Mutations in a nanobody designed against the ACT domain-containing protein ACR

The target was the ACT domain-containing protein ACR from commelinids, with the sequence: MISLPNIVDVDIATHIEIHDDGPERSLLLVETADRPGLLIDLVKIISDNSVTVQSGEFDTEGLLAKAKFHVSYRGKPLIKSLKDVIVNSLRYYLRRPTTEDASF

The starting nanobody, numbered sequentially along its chain, was: QVQLQESGGGLVQPGGSLRLSCAASGSISSLNFGGWYRQAPGKQRELVAAILSGGAEIYADSVKGRFTISRDNAKNTVYLQMNSLKPEDTAVYYCTAFLVGEPTDYWGQGTQVTVSS

Predicted starting complex, target first:
């Protein structure tokens, strides 16, 4: 009889939160599995939606990356529809399997 | 089309300093992201530092307090000042940037930094 914890495929839950942080910006929190180029890809997705990244932090703990961004749209917090676009775009990107460093 | 060109790499002793430059050329109005990644042999490419369009600076924990990123928007150039260098900083350093709305990121060819006695 064997009872052991399985270290199975890393199905690390991706956690994305966004909420307003004062009258001029929103706070976007992303926790996900770390991967090469993660920061530039996150910032690009945000920027491609005309959202400005004012500041950010990027930290790793083991296999996880934790990113925090202060974001704005034309000097204002993101409205709900834009928040939803950002979250959905990030989830779509983050659900895709990590490819090897072959793009380099 | 944009090309990124790194410069400033070389051989330096532990505790030394180097300044890397990344100049963008071609038809470009402004960089939306200026970043440095590095790759040591046998390792994955890892973030070193980034400077965002709003001026915010992000650093990997391993370089905080030793490296400083900056940019000169008029020259479309991003700089990485590396102080208190250690042997574990030895790697090929790549600069990277993107333009909003373009499908791919730009990457430089890399510049070797070697920290050795």
């Amino acid at each position: 009889m064997i009872s052991l914890p399985n270290i199975v495929d890393v199905d690390i839950a991706t956690h994305i939160e966004i909420h307003d942080d004062g009258p001029e910006r929103s706070l976007l929190l992303v926790e996900t599995a770390d991967r090469p180029g993660l920061l530039i890809d996150l910032v690009k997705i945000i920027s491609d939606n005309s959202v400005t990244v004012q500041s950010g932090e990027f930290d790793t703990e083991g296999l996880l990356a934790k990113a925090k961004f202060h974001v704005s749209y034309r000097g204002k917090p993101l409205i709900k529809s834009l928040k939803d676009v950002i979250v959905n775009s990030l989830r779509y990107y983050l659900r895709r399997p990590t490819t090897e460093d072959a793009s380099f | 089309q944009v090309q990124l060109q790194e410069s400033g790499g070389g051989l330096v002793q532990p505790g030394g300093s180097l300044r890397l430059s990344c100049a963008a050329s071609g038809s470009i109005s402004s960089l939306n992201f200026g970043g440095w990644y590095r790759q040591a042999p046998g390792k994955q490419r890892e973030l070193v530092a980034a400077i965002l369009s709003g001026g915010a600076e992000i650093y990997a924990d391993s370089v905080k307090g030793r490296f400083t990123i900056s940019r000169d928007n008029a020259k479309n150039t991003v700089y990485l000042q590396m102080n208190s260098l250690k042997p574990e900083d030895t790697a090929v350093y790549y600069c990277t940037a993107f333009l909003v709305g373009e499908p791919t990121d730009y990457w430089g060819q890399g510049t070797q930094v070697t920290v050795s006695s």

All structures and binding effects described here were predicted by computation, and none were measured.

Step 1. The starting design received F33M in CDR1, A56E in CDR2 and T104I in CDR3. F33 had rested against the target's helical residues L39, I40 and V43, A56 had met target S55, and T104 had grazed target K44. Together the mutations were predicted to impair binding severely, and they were dropped. The variant could not be placed reliably on the target. Loss of the aromatic ring over a hydrophobic patch may have contributed, but no mutation could be singled out.

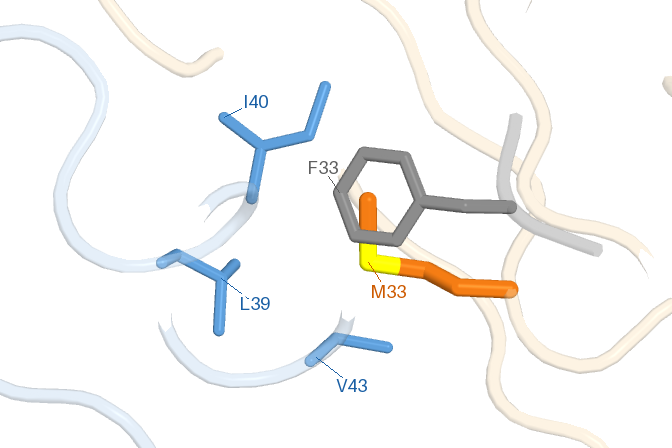
F33M beside target L39, I40 and V43, with the old side chain in gray, the new one in orange and target residues in blue. Each close-up shows one of several predicted models, with close polar atoms joined by dashes; the text follows the consensus of the predictions, so the two can differ.

Step 2. D105R reversed the charge of a CDR3 residue that touched target I40 and lay close to the acidic target D41. It was predicted to improve binding, and the variant became the running best. R105 contacted target I40, D41 and K44 and formed a salt bridge with D41. The gain probably came from replacing repulsion between like charges with attraction.

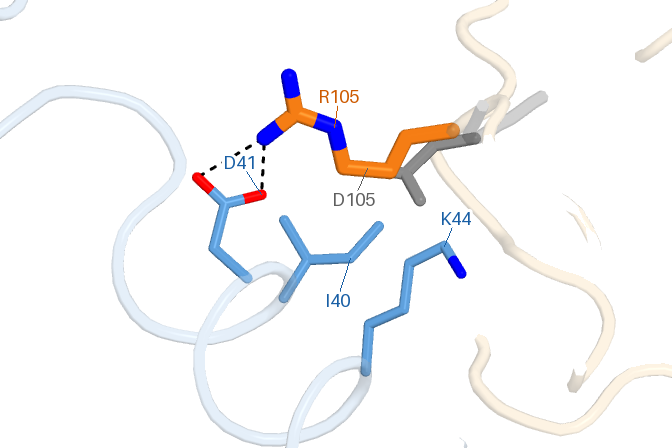
D105R with target I40, D41 and K44.

Step 3. F98L shrank a CDR3 side chain that lay across target I40, V43, K44 and S47. The predicted effect was negative, so F98 stayed. Leucine reached only K44. Binder V100 also left target S47, and the backbone hydrogen bonds from binder G101 and E102 to target D48 and K44 disappeared. In this pose, the ring seemed to help hold the loop against the target.

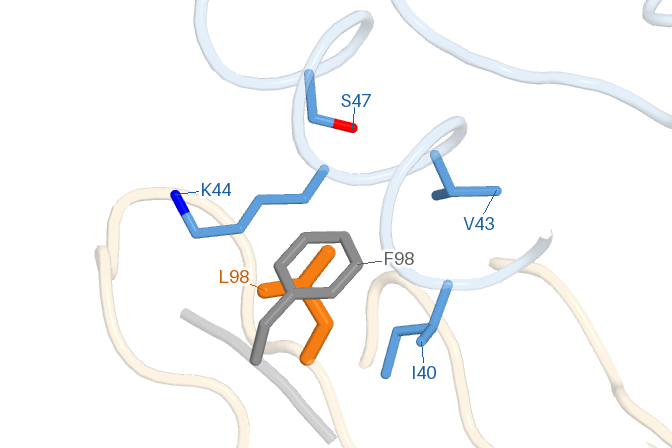
F98L with target I40, V43, K44 and S47.

Step 4. In CDR2, L52H replaced a leucine in contact with target V43, V53 and S55. This was expected to hurt badly and was not kept. No dependable binding arrangement emerged. A polar, rigid imidazole was probably a poor match for the space between two target valines, one on a helix and the other on a strand.

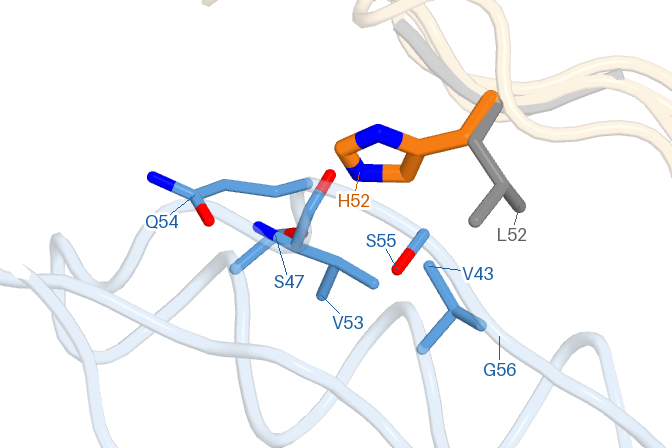
L52H laid onto the earlier design's pose, among target V43, S47 and V53 to G56.

Step 5. F33Y, F98E and R105K were made together. On the target, F33 had covered L39, I40 and V43, F98 had spanned I40, V43, K44 and S47, and R105 had paired with D41 while touching I40 and K44. The set was predicted to weaken binding and was discarded. In a shifted pose, Y33 retained only I40, E98 formed a salt bridge with K44, and K105 merely brushed I40. Binder E57 gained a backbone hydrogen bond to target G56. The new interactions may not have repaid the lost hydrophobic contacts and D41 pairing, although the individual effects were not separable.

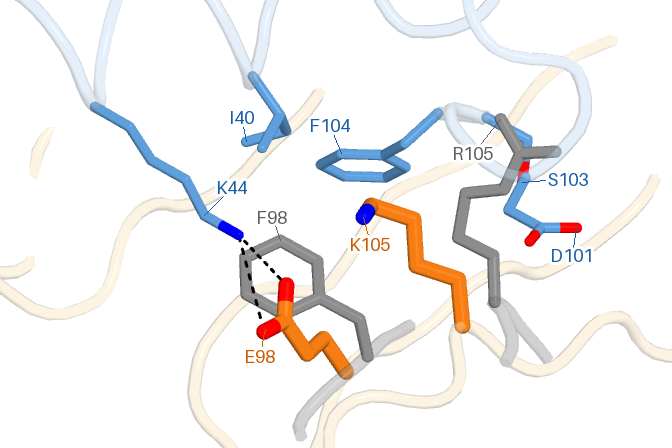
F98E and R105K, with the old binder laid onto the new pose, near target I40, K44, D101, S103 and F104.

Step 6. Y59V in CDR2 was combined with E102F and P103S in CDR3. Y59 had lightly touched target F58, E102 had made a backbone hydrogen bond to target K44, and P103 had skimmed the same lysine. The combination was predicted to be harmful, leaving the running best unchanged. V59 and S103 made no lasting target contact, and F102 only grazed K44. The pose moved, drawing binder F98 away from target V43 and S47. These contacts did not reveal which mutation was responsible.

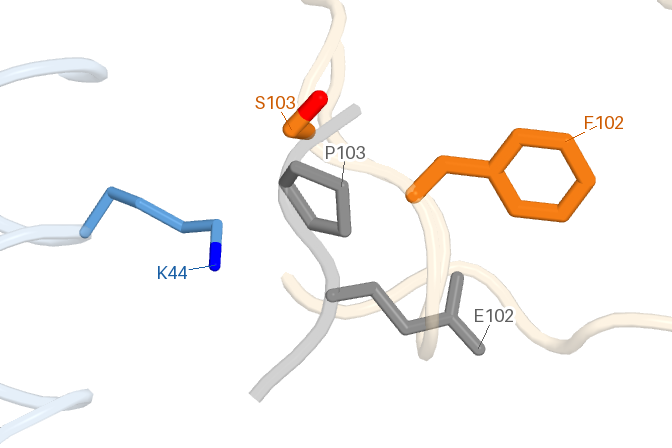
E102F and P103S beside target K44.

Step 7. E102Q alone removed the charge from the residue whose backbone bonded to target K44. Predicted binding was essentially unchanged, and E102 was retained. Q102 made only marginal contact with K44. Binder F98 again left target V43 and S47, while binder F33 reached K44 and framework Y37 bonded to the backbone of target G37. The interface apparently could trade some CDR3 contacts for others at little cost.

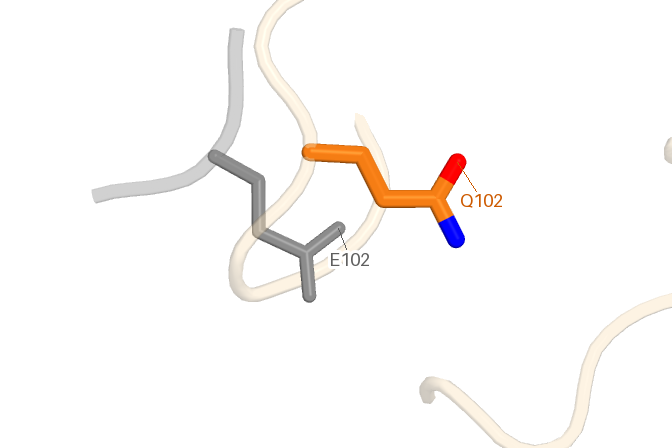
E102Q, with no target residue close enough to be drawn.

Step 8. G101E added a side chain to a CDR3 glycine whose backbone hydrogen-bonded to target D48. The mutation was predicted to impair binding and was set aside. E101 had no stable target contact, and binder F98 and V100 both lost target S47. Glutamate may have been repelled by D48, or the loop may have needed the flexibility of glycine.

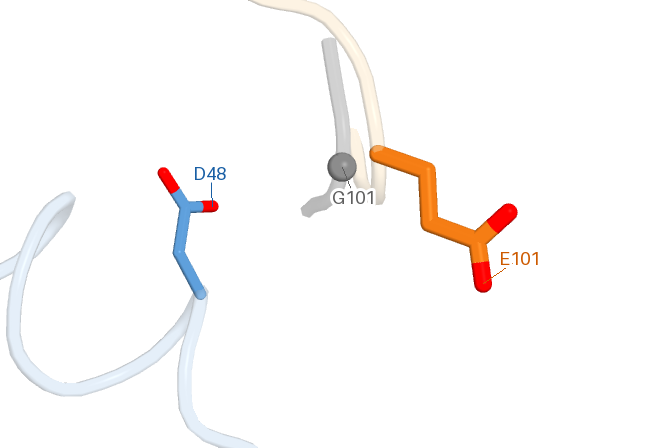
G101E beside target D48.

Step 9. G54N and A56G in CDR2 were introduced with V100E in CDR3. G54 had just reached target V53, A56 had leaned on target S55, and V100 had met target S47. The predicted effect was positive, and all three were carried forward. N54 hydrogen-bonded to the backbone of target V53 and Q54, whereas binder G56 and E100 had no persistent contacts. As the pose shifted, binder Y37 bonded to the backbone of target L38, and binder F98 lost target V43 and S47. An amide suits the exposed backbone groups of a strand, which made N54 a plausible contributor, but this step did not isolate it.

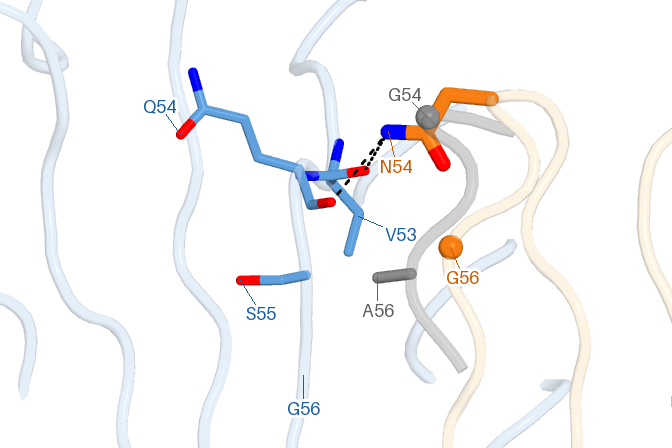
G54N and A56G along target V53, Q54, S55 and G56.

Step 10. I58K put a charge at a CDR2 position that sat against target L39, G56 and E57. It was predicted to weaken binding greatly, and I58 remained. The model gave no trustworthy placement for the variant. Despite the nearby target glutamate, the cost of confining a charged group beside L39 probably outweighed any attraction.

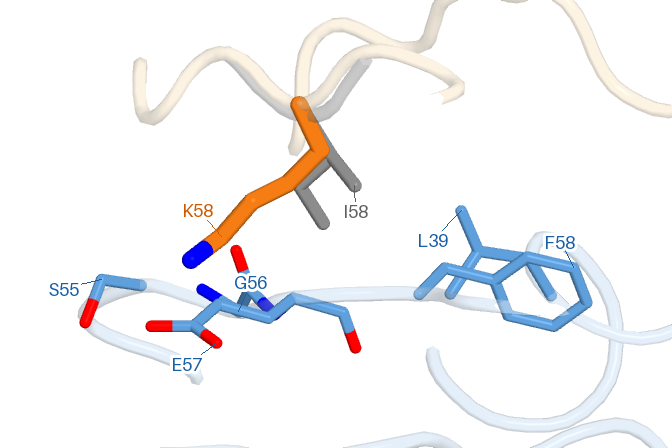
I58K laid onto the earlier design's pose, with target L39 and S55 to F58.

Step 11. G34L enlarged a CDR1 residue that had only faint contact with target I40. The predicted effect was strongly negative, so glycine was kept. L34 found no steady partner on the target, and binder Y37 lost its contact with target P36 and its hydrogen bonds to the backbone of target L38 and L39. The added bulk may have disturbed the neighboring binder surface.

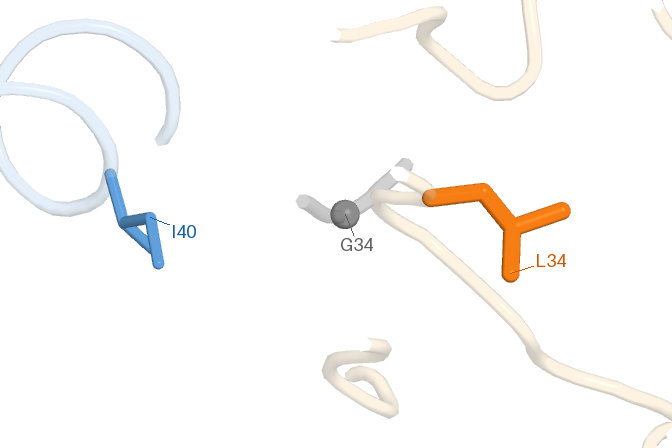
G34L beside target I40.

Step 12. I58V trimmed one carbon from the isoleucine lying against target L39, G56 and E57. This was predicted to be very harmful and was rejected. Valine touched the same target residues, so the contacts did not explain the loss. A need for close hydrophobic filling would fit both this result and that of I58K.

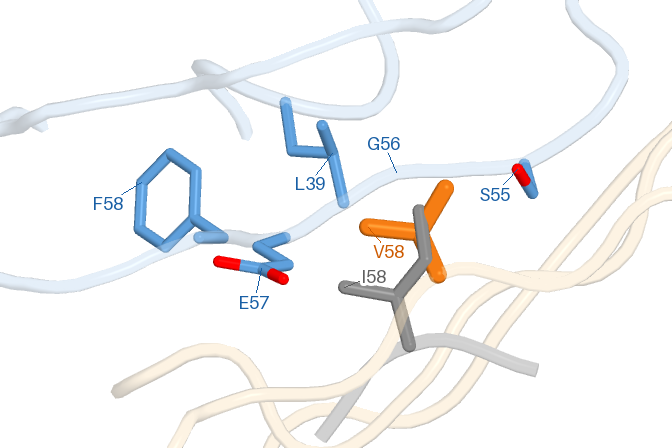
I58V with target L39 and S55 to F58.

Step 13. E102Y placed an aromatic ring on the CDR3 residue whose backbone bonded to target K44. It was predicted to be harmless but brought no gain, and the running best stood. Y102 scarcely reached K44. Taken with E102Q, this suggested that the side chain at this position mattered little.

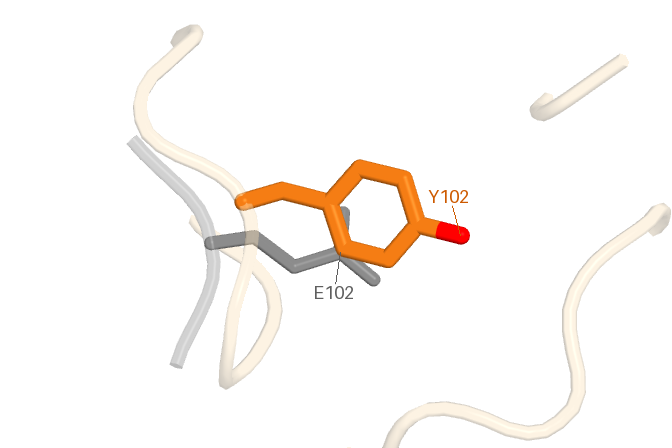
E102Y, with no target residue near enough to appear.

Step 14. R105F replaced the arginine that rested on target I40 and formed a salt bridge with target D41. The mutation was expected to hurt severely and was not adopted. No reliable complex was obtained. Phenylalanine could in principle cover I40 but offered no charge to complement D41, consistent with the earlier preference for arginine over aspartate.

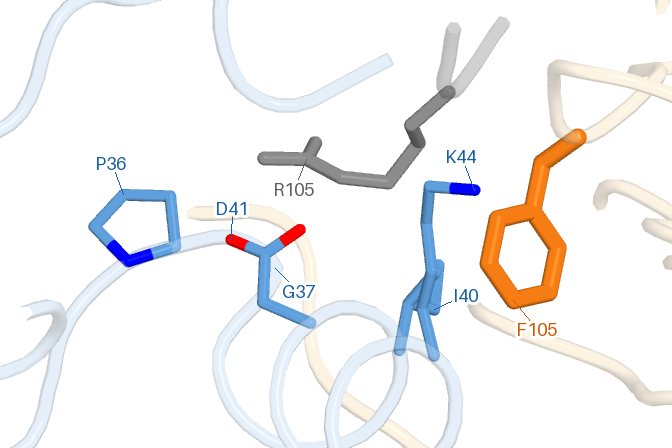
R105F with target P36, G37, I40, D41 and K44.

Step 15. F98Q substituted a polar amide for the CDR3 ring, which by then contacted target I40 and K44. It was predicted to strengthen binding and joined the running best. Q98 itself only brushed I40, but the pose shifted. Binder F33 gained target L39 while leaving V43 and K44, binder I58 reached target F69, and binder E57 formed a backbone-to-backbone hydrogen bond with target G56. Removing the ring may have let CDR2 settle along the target strand. Unlike F98L and F98E, this mutation came after F98 had already lost part of its contact surface, which could explain the different outcome.

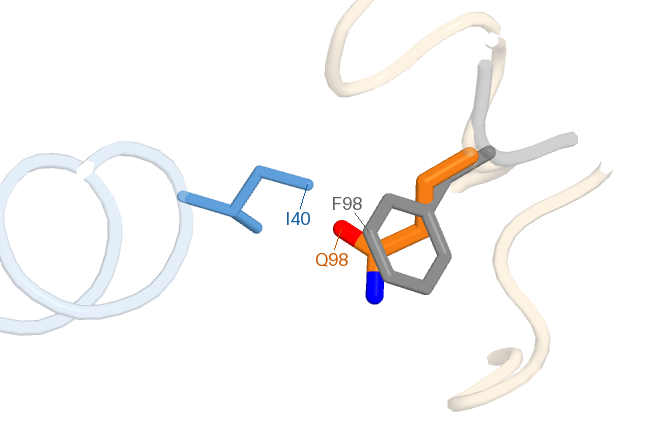
F98Q near target I40, with the old binder laid onto the new pose.

Step 16. S53R introduced a long, basic side chain at a CDR2 position with no consistent target contact. The predicted effect was neutral, and serine stayed. Arginine likewise found no partner, probably because this position faced away from the interface.

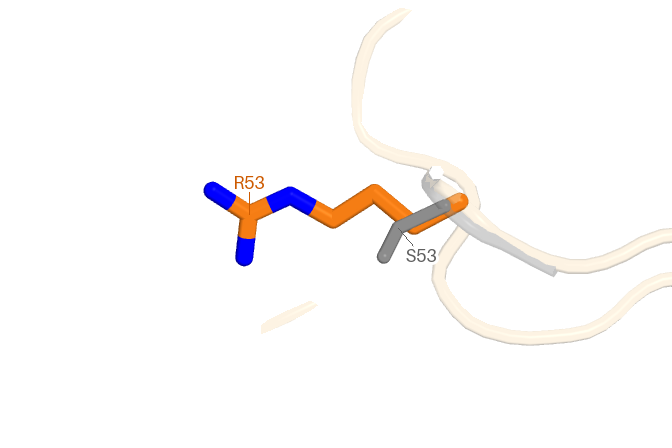
S53R, with no target residue within drawing range.

Step 17. N54F exchanged the asparagine that hydrogen-bonded to the backbone of target V53 for a nonpolar ring. Binding was predicted to weaken, so N54 was retained. F54 made no sustained contact. Binder R45 and W107 gained contacts with target F104, and binder D61 gained a backbone hydrogen bond to target E57, but these apparently did not compensate. The result supported a role for the asparagine's hydrogen bond.

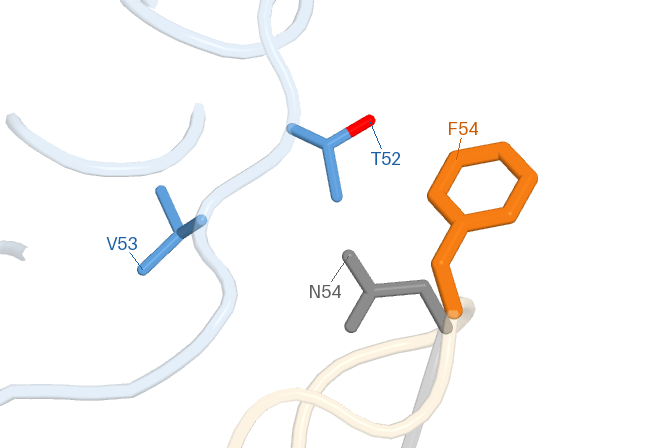
N54F beside target T52 and V53.

Step 18. L52F enlarged the CDR2 leucine seated against target V43 and V53. It was predicted to impair binding sharply and was dropped. The variant could not be positioned with confidence. Since histidine had fared similarly, the site probably required the size and shape of leucine as well as its hydrophobicity.

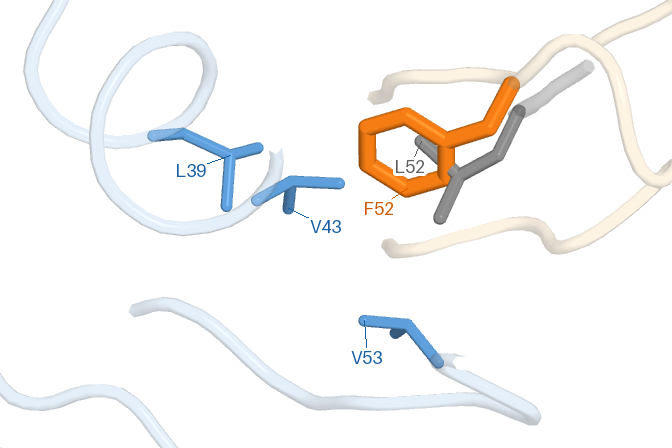
L52F with target L39, V43 and V53.

The overall best design came from step 15 and carried G54N, A56G, F98Q, V100E and D105R. It was predicted to bind far better than the starting design, and its interface was modelled with confidence. Its sequence was: QVQLQESGGGLVQPGGSLRLSCAASGSISSLNFGGWYRQAPGKQRELVAAILSNGGEIYADSVKGRFTISRDNAKNTVYLQMNSLKPEDTAVYYCTAQLEGEPTRYWGQGTQVTVSS

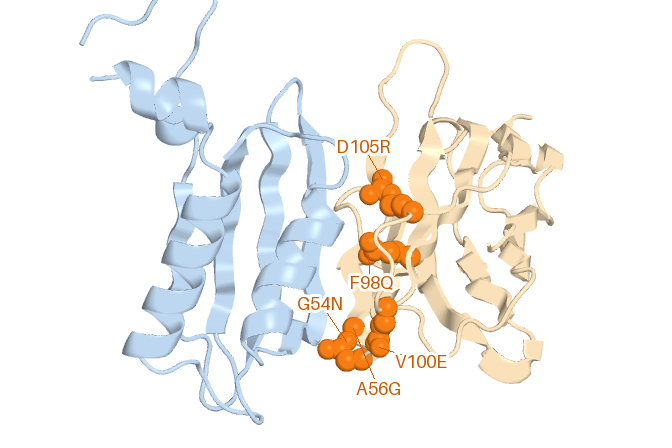
The whole final complex, with the target in pale blue, the binder in pale orange and the side chains that differ from the start as orange spheres.

The predictions favored a binder that covered the target's hydrophobic helical residues L39, I40 and V43 while hydrogen-bonding along its strand from V53 to F58. Binder F33, L47, L52 and I58 supplied the nonpolar surface. Leucine at 52 and isoleucine at 58 were strongly preferred over the alternatives tried, whereas F33 was changed only in combinations and L47 was never varied. Along the strand, the predictions favored asparagine at binder position 54, accompanied by backbone pairing from binder E57 and Y59. Framework K64 added a salt bridge to target E57.

In CDR3, arginine was favored at 105, near target I40 and D41, although only its I40 contact persisted in the final model. The preference at 98 appeared to depend on the pose, with phenylalanine favored over leucine early and glutamine over phenylalanine later. Binder positions 53 and 102 tolerated the single mutations tried. The predictions argued against rings at binder position 52, a charged or shorter side chain at 58, phenylalanine at 54 or 105, and replacing the glycines at 34 and 101 with a bulky and an acidic residue, respectively.